# Reading an antibody interface, edit by edit

Our target was the cellobiose-specific IIA component of a Halanaerobium PTS system: MMELQNALIEIISISGEVKKKFLKAVKYAKNNEFEQAEEIFNEAEDQLIKAHLKQTELIKQEANGDKIEGSLMLTHAQDHLMTAILLKDMAQEFIDLYDRFESE

Our starting binder was this antibody Fv: VH: EVQLVESGGGLVQPGGSLRLSCAASGFTFSKHWMNWVRQAPGKGLEWVSWIKPRSDDSYYADSVKGRFTISRDNAKNSLSLQMNSLRDEDTAVYYCARLSFSYDELGPDVWGQGTTVTVSS VL: DIQMTQSPSSVSASVGDRVTITCRASQGKDVVDAWYQQKPGKAPKFLIYAYPPPQSGVPSRFSGSGSGTDFTLTISSLQPEDFATYYCLQSNLYLITFGGGTKVEIK

A model of the two together, with the target as the first chain:
């Protein structure tokens, strides 16, 4: 279905973009640019929420009896989203760590 | 043992002000969106405001916009709600709530026990 | 801008009965749908999402389902500890709306 394939492509695209932004946030924090780190992190988080909500719609469709065919693209989209969420959490940890170095 | 403990409720006259506080423990406070949710006596739940983890980006229900200010102090693990120009309809129990953002959890997941605000002449 | 209609506003039932609570929302896409339980004198507590699988630690008698703008909470066999008020929630994290509540009373 075109709607499913478009949703998976969107999840992959957003997840890839936000991963780059989370890593850039960490790089900003490494260079003591904490305001810029926070700004790009918040931007990435806002985008990631949109991808997460698209995934939630797929779960709802399957729960209501609309079978979602498995595919490599579905697996790829899930992998991208999961790793992006993990990277968000790790980026927060690294930013906090660099912030503590600055205040020593 | 995630905990949220509200304080600062009390009796106040219409037009008055109060500041509510919420002390957080048992989790990394600075990573979570935080909320205030209120419940008028005998009524349902009404969302009031949220605030993002590491910025002052925040949002308010129309019923409180311009009168209430949400804020946080990540160094002290505390959330605050400054309430000004209080009205009778602001009488409620005010709950502090944490938002979850994980793979399979999205929304309010941990609540405090609440603090009571009474606006009365 | 999410508007929610929750029904019924109350229900009186016996232990062992099946209870169904419904919510209808003005939007049904790109949102999380969830159910909260509030016992008298206590804070609300997250119960389940309106889609499987249920979270661990939730009794199997609670199930959620939903499609588009309509979603339900079902208690398959009511227990004495299920006497409470139940609230639906719809959220995209930026807009958070609760339903009006359903008070479940044990006959």
């Amino acid at each position: 279905m075109m709607e499913l394939q478009n949703a998976l492509i969107e999840i992959i695209s957003i997840s890839g973009e936000v991963k780059k932004k989370f890593l850039k946030a960490v790089k900003y924090a490494k260079n003591n640019e904490f305001e810029q780190a926070e700004e790009i992190f918040n931007e990435a988080e806002d985008q990631l929420i949109k991808a997460h909500l698209k995934q939630t719609e797929l779960i709802k469709q399957e729960a209501n009896g609309d079978k979602i065919e498995g595919s490599l693209m579905l697996t790829h989209a899930q992998d991208h989203l999961m790793t992006a969420i993990l990277l968000k959490d790790m980026a927060q940890e690294f930013i906090d760590l660099y912030d503590r170095f600055e205040s020593e | 043992e995630v905990q949220l403990v509200e304080s600062g409720g009390g009796l106040v006259q219409p037009g008055g002000s109060l500041r509510l506080s919420c002390a957080a423990s048992g989790f990394t406070f600075s990573k979570h969106w935080m909320n205030w949710v209120r419940q008028a006596p005998g009524k349902g739940l009404e969302w009031v405001s949220w605030i993002k983890p590491r910025s002052d980006d925040s949002y308010y229900a129309d019923s409180v916009k311009g009168r209430f200010t949400i804020s946080r102090d990540n160094a002290k693990n505390s959330l605050s709600l400054q309430m000004n120009s209080l009205r009778d309809e602001d009488t409620a129990v005010y709950y502090c709530a944490r938002l979850s953002f994980s793979y399979d959890e999205l929304g309010p997941d941990v609540w405090g026990q609440g603090t009571t605000v009474t606006v009365s002449s | 801008d999410i508007q929610m209609t929750q029904s019924p506003s109350s229900v009186s039932a016996s232990v062992g009965d099946r209870v169904t609570i419904t919510c209808r929302a003005s939007q049904g896409k790109d949102v999380v749908d969830a159910w909260y339980q509030q016992k008298p004198g206590k804070a609300p507590k997250f119960l389940i999402y309106a889609y499987p699988p249920p979270q661990s630690g939730v009794p199997s008698r609670f199930s959620g389902s939903g499609s588009g703008t309509d979603f339900t909470l079902t208690i398959s066999s009511l227990q004495p500890e299920d006497f409470a008020t139940y609230y639906c929630l719809q959220s995209n994290l930026y807009l958070i709306t609760f339903g009006g509540g359903t008070k479940v009373e044990i006959k």

The site lay on the target's helices. Picture acidic residues such as E45, D46 and D96, greasy ones such as L48 and I49, and the lysines K54 and K60. I'll always call binder residues heavy or light; the rest are the target's. Numbering is sequential along each chain. Every structure and binding change here was computed from a model of the interface, and none was measured.

## 1. Heavy L106->S

Introducing heavy L106->S decreased the binder's predicted affinity. This CDR-H3 leucine had rested against H52. Serine made no lasting contact and the pose shifted, so we kept the starting design as the parent, our best so far.

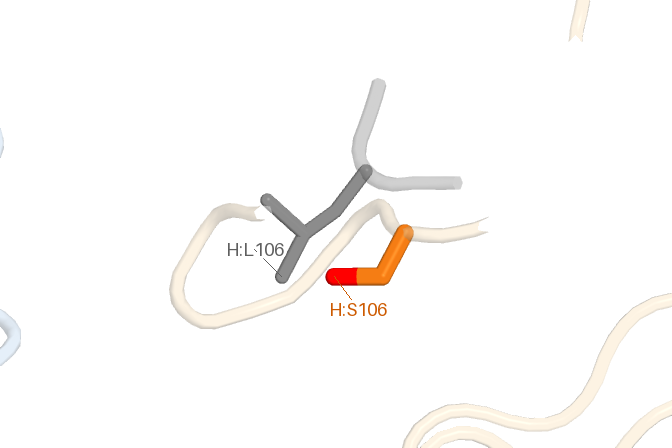
Heavy L106->S, old binder overlaid on the new pose, with old side chain gray, new orange, and no target residues (otherwise blue) near enough to draw. Only one of the repeated predictions is pictured each time, with dashes for its possible hydrogen bonds; the text follows the consensus of the predictions, so the two can differ.

## 2. Light D30->I

The light D30->I variant showed sharply reduced binding in the model. In CDR-L1, aspartate had paired with K54 and made a backbone hydrogen bond to E57, despite their like charges. Isoleucine gave no reliable pose, so blaming the missing charge is only an inference. The parent stayed.

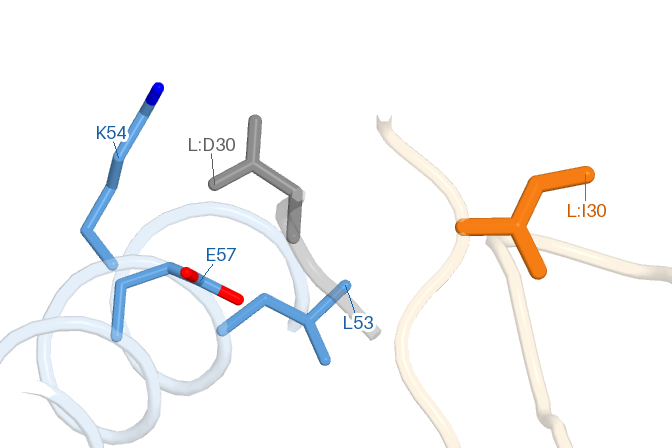
Light D30->I, overlaid on the earlier pose beside target L53, K54 and E57.

## 3. Heavy K52->R

The heavy K52->R variant, built from the parent, was predicted to be the stronger binder. From CDR-H2, lysine had reached only D46. Arginine formed salt bridges with both E45 and D46 and leaned on N42, although heavy R54 let go of E38. Its broad, positive tip probably suited the adjacent acids. This became the parent.

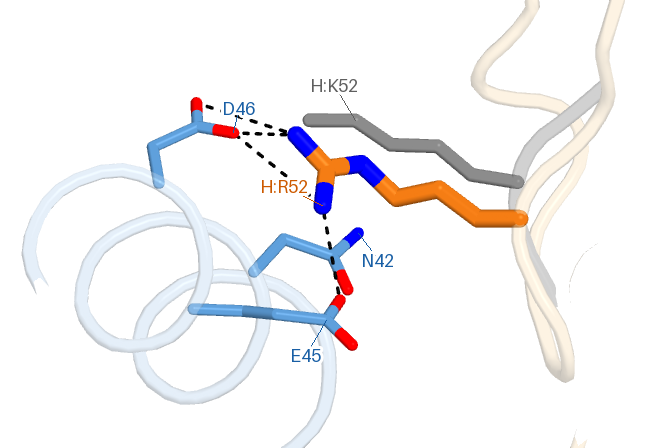
Heavy K52->R with target N42, E45 and D46.

## 4. Heavy L106->Y

The model said heavy L106->Y greatly weakened the interface. Leucine had touched H52 and L53; tyrosine held neither, and the pose changed. With serine also worse, I'd infer that a medium-sized hydrophobic side chain fitted here. Leucine stayed.

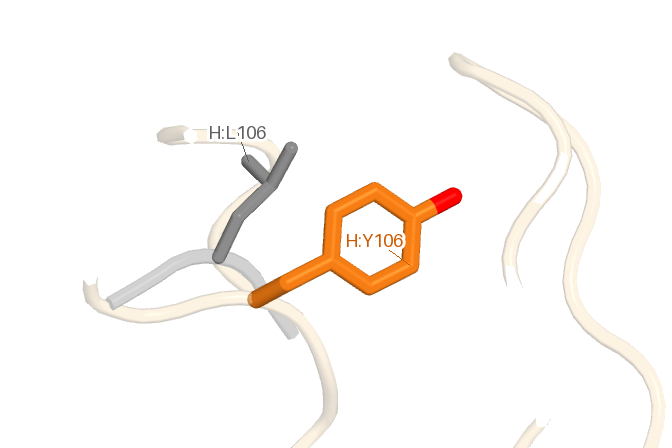
Heavy L106->Y, old binder overlaid on the new pose, with no target residue in range.

## 5. Heavy K31->H + heavy D104->E + light K29->I

Introducing heavy K31->H + heavy D104->E + light K29->I increased predicted affinity. In CDR-H1, histidine traded lysine's salt bridge with E93 for packing against Q92 and E93, a backbone hydrogen bond to Q92 and a hydrogen bond to D96. In CDR-H3, aspartate had grazed H52, and glutamate held nothing steadily. In CDR-L1, isoleucine settled against E57, which lysine had only brushed. This round couldn't divide the credit, and all three edits entered the parent.

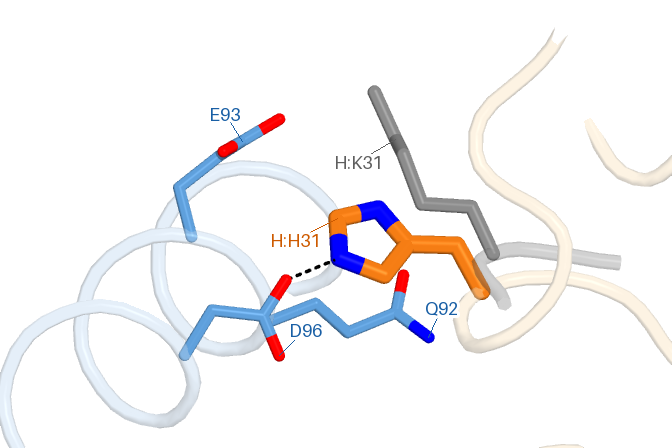
Heavy K31->H with target Q92, E93 and D96.

## 6. Heavy S102->Y + light N92->G + light L93->D

The heavy S102->Y + light N92->G + light L93->D variant showed essentially unchanged predicted binding. Tyrosine replaced serine's backbone hydrogen bond to H52 with a hydrogen bond to E45 and packing against L48, I49, H52 and K88. But both edited CDR-L3 residues lost touch with the target, and heavy W33 came off I49. Gains and losses may have cancelled. We kept the parent.

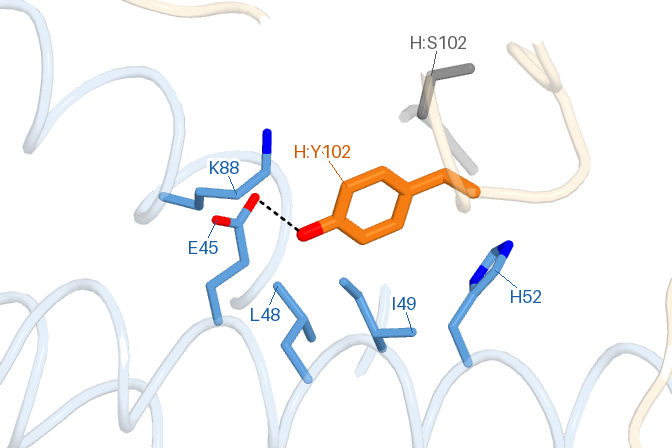
Heavy S102->Y, old binder overlaid on the new pose, with target E45, L48, I49, H52 and K88.

## 7. Heavy H31->N + heavy R52->K + light Y51->F

Built from the parent, heavy H31->N + heavy R52->K + light Y51->F was by far the weaker predicted binder. Asparagine hydrogen-bonded to E93 instead of D96, and lysine kept D46 but lost E45 and N42. In CDR-L2, phenylalanine lay against K60 and A63, where tyrosine had covered T56, I59 and K60. Any of these could have contributed, and none was kept.

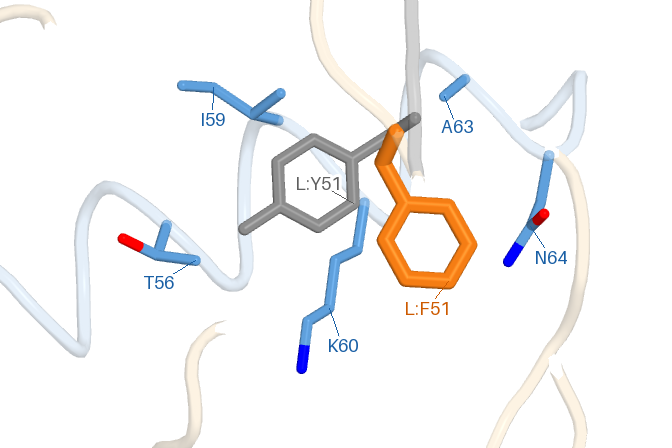
Light Y51->F with target T56, I59, K60, A63 and N64.

## 8. Heavy H31->K

According to the model, heavy H31->K weakened the interface. Lysine regained its salt bridge with E93 but gave up Q92 and D96, while heavy F101 lost a backbone hydrogen bond to K88. Notice that this reversal isolated an edit from round 5: histidine itself helped, and it stayed.

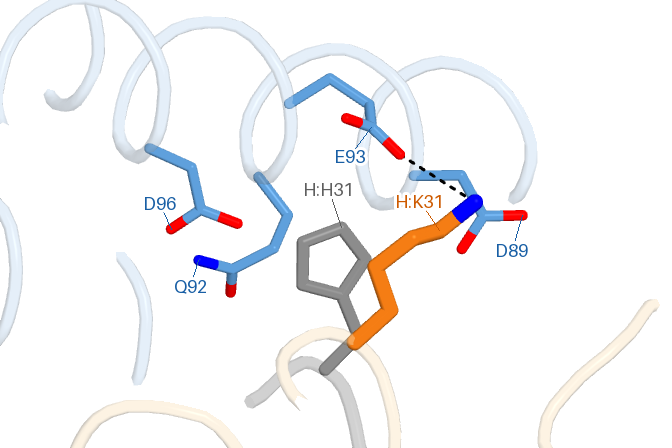
Heavy H31->K with target D89, Q92, E93 and D96.

## 9. Heavy S30->R

Introducing heavy S30->R left predicted affinity about the same. Serine had skimmed Q92 and D96, whereas arginine pressed against D96 and formed a salt bridge. Why no gain? Perhaps D96 was already well served by heavy H31 and heavy R54. The parent stood.

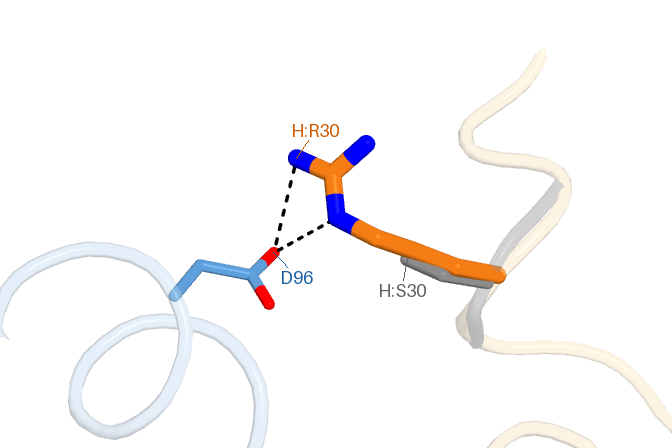
Heavy S30->R with target D96.

## 10. Heavy R52->E

The heavy R52->E variant showed greatly reduced predicted binding. It had no trustworthy pose, but an acid in arginine's place would presumably repel E45 and D46. That fitted the order at this position: arginine, then lysine, then glutamate. We kept arginine.

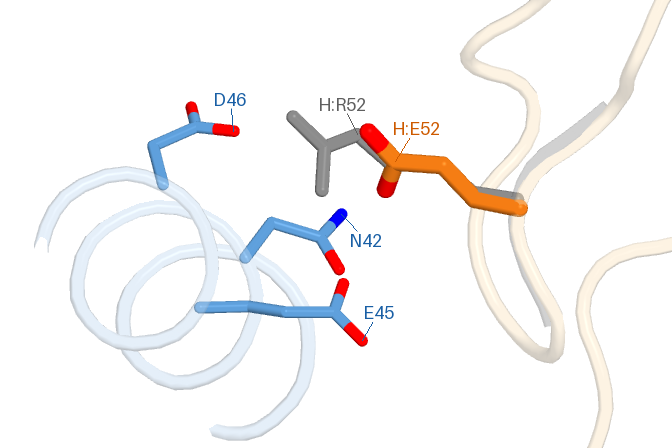
Heavy R52->E, overlaid on the earlier pose beside target N42, E45 and D46.

## 11. Heavy F29->L

The heavy F29->L variant came from the parent and was the stronger binder in the model. Neither side chain made steady contact with the target. Over in CDR-H2, though, heavy R52 gained a hydrogen bond to the N42 backbone, heavy P53 met E45, and heavy R54 met F41. The smaller CDR-H1 residue may have let the neighbouring loop settle. This became the parent.

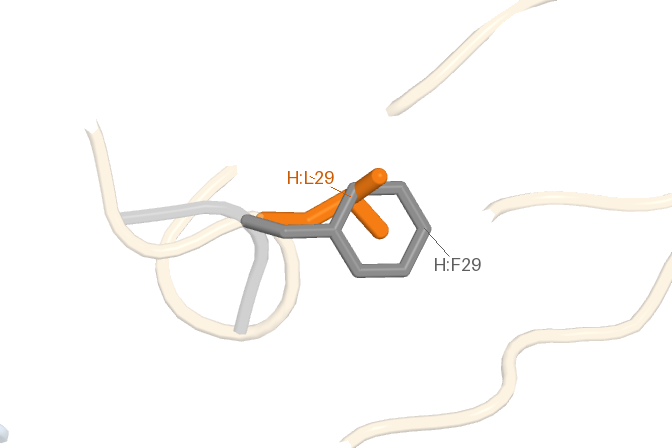
Heavy F29->L, with no target residue close enough to draw.

## 12. Heavy R52->E + heavy R54->Q + heavy D57->R

The model said heavy R52->E + heavy R54->Q + heavy D57->R severely weakened the interface. The arginines had supplied salt bridges to E45, D46 and D96, while heavy D57 had no steady partner. No dependable pose emerged. Heavy R52->E alone had already been very costly, so we couldn't judge its companions. The parent remained.

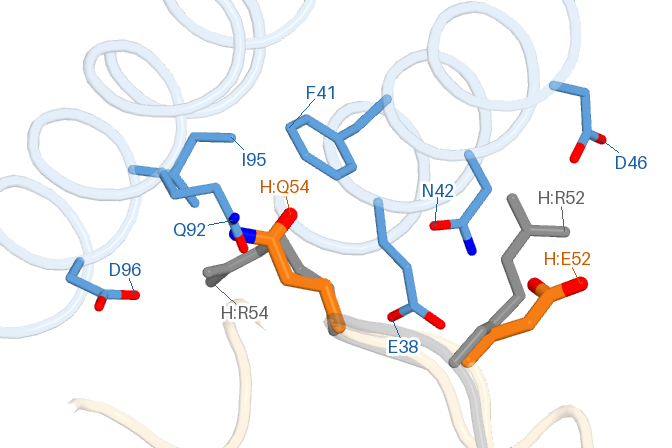
Heavy R52->E + heavy R54->Q, overlaid on the earlier pose near target F41, N42, D46, Q92 and D96.

## 13. Heavy H31->N

Introducing heavy H31->N cut predicted affinity steeply. Asparagine preserved the hydrogen bonds to Q92 and D96 but no longer nestled against E93 and D96. Heavy W33, heavy P53 and heavy R54 also lost contacts. Hydrogen bonding alone apparently couldn't replace the ring's fit, and histidine stayed.

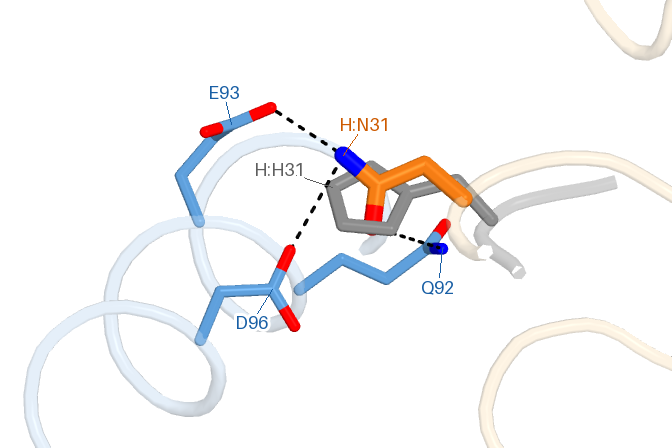
Heavy H31->N with target Q92, E93 and D96.

## 14. Heavy H31->R

The heavy H31->R variant showed reduced computed binding. Arginine formed a salt bridge with D96 but lost E93 and the backbone hydrogen bond to Q92, and heavy R54 shifted toward E38, N42 and E45. As with lysine, shape seemed to matter more than charge here. We kept the parent.

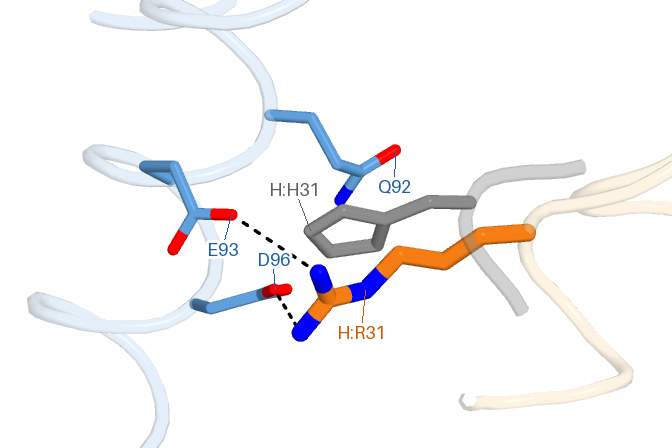
Heavy H31->R with target Q92, E93 and D96.

## 15. Light N92->D

Made from the parent, light N92->D was predicted to be neither clearly stronger nor weaker. Both side chains merely brushed I49 and L53, suggesting a peripheral position, although light D30 did slip off L53. The edit wasn't carried forward.

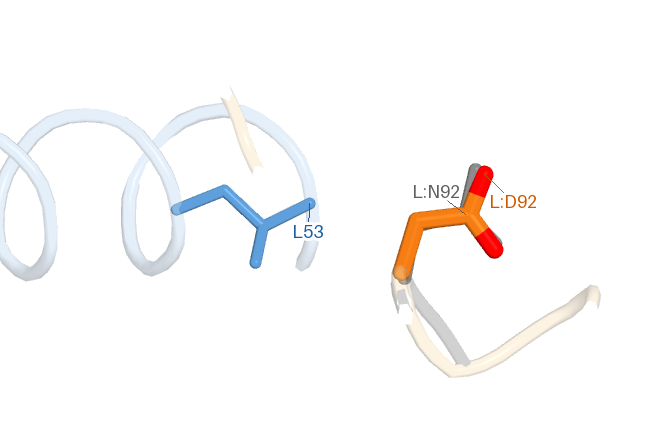
Light N92->D with target L53.

## 16. Heavy S55->R + heavy F101->V + light P52->I

In the model, heavy S55->R + heavy F101->V + light P52->I weakened the interface drastically. Arginine exchanged serine's contacts with E38 and N42 for a salt bridge to E39. The CDR-H3 phenylalanine had spanned E45, L48, I49, H52 and K88; valine reached only I49. Isoleucine touched I59 where proline had touched A63. I'd suspect the lost ring, but no variant isolated it. The parent stayed.

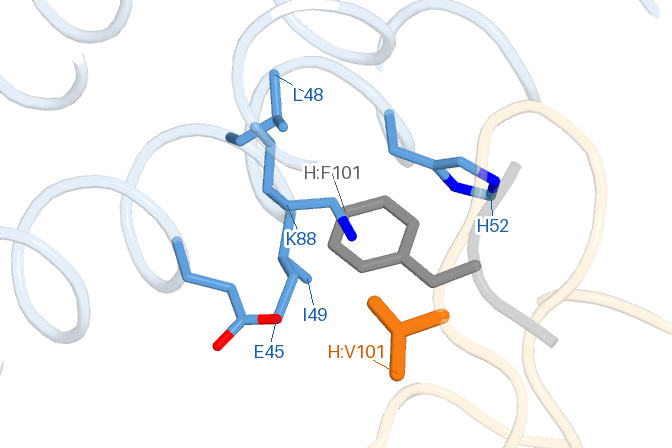
Heavy F101->V with target E45, L48, I49, H52 and K88.

## What this target wants

The best design carried heavy F29->L + heavy K31->H + heavy K52->R + heavy D104->E + light K29->I. Its interface was confidently modelled, and its predicted binding was far better than the start's.

Here is its sequence: VH: EVQLVESGGGLVQPGGSLRLSCAASGFTLSHHWMNWVRQAPGKGLEWVSWIRPRSDDSYYADSVKGRFTISRDNAKNSLSLQMNSLRDEDTAVYYCARLSFSYEELGPDVWGQGTTVTVSS VL: DIQMTQSPSSVSASVGDRVTITCRASQGIDVVDAWYQQKPGKAPKFLIYAYPPPQSGVPSRFSGSGSGTDFTLTISSLQPEDFATYYCLQSNLYLITFGGGTKVEIK

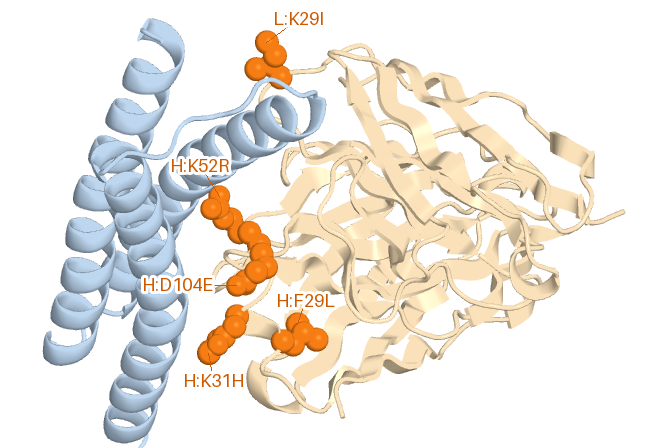
The final complex, target pale blue and binder pale orange, with side chains that differ from the start as orange spheres.

So what did the predictions favor? Facing the acids, they favored arginine at heavy 52, spanning E45 and D46, and histidine at heavy 31, fitted against Q92, E93 and D96. They preferred leucine at heavy 106 beside H52, aspartate at light 30 opposite K54, and leucine at heavy 29, probably as indirect support.

Heavy F101, heavy R54 and light Y51 also carried much of the modelled interface, though they were only edited in combinations. Heavy W33 and heavy Y103 added aromatic packing that went untested.

The predictions argued against putting an acid opposite E45 and D46, swapping heavy L106 for something small and polar or large and aromatic, and trading a close fit for a salt bridge. At heavy 31, lysine and arginine each made one, and both were predicted to bind less well than histidine.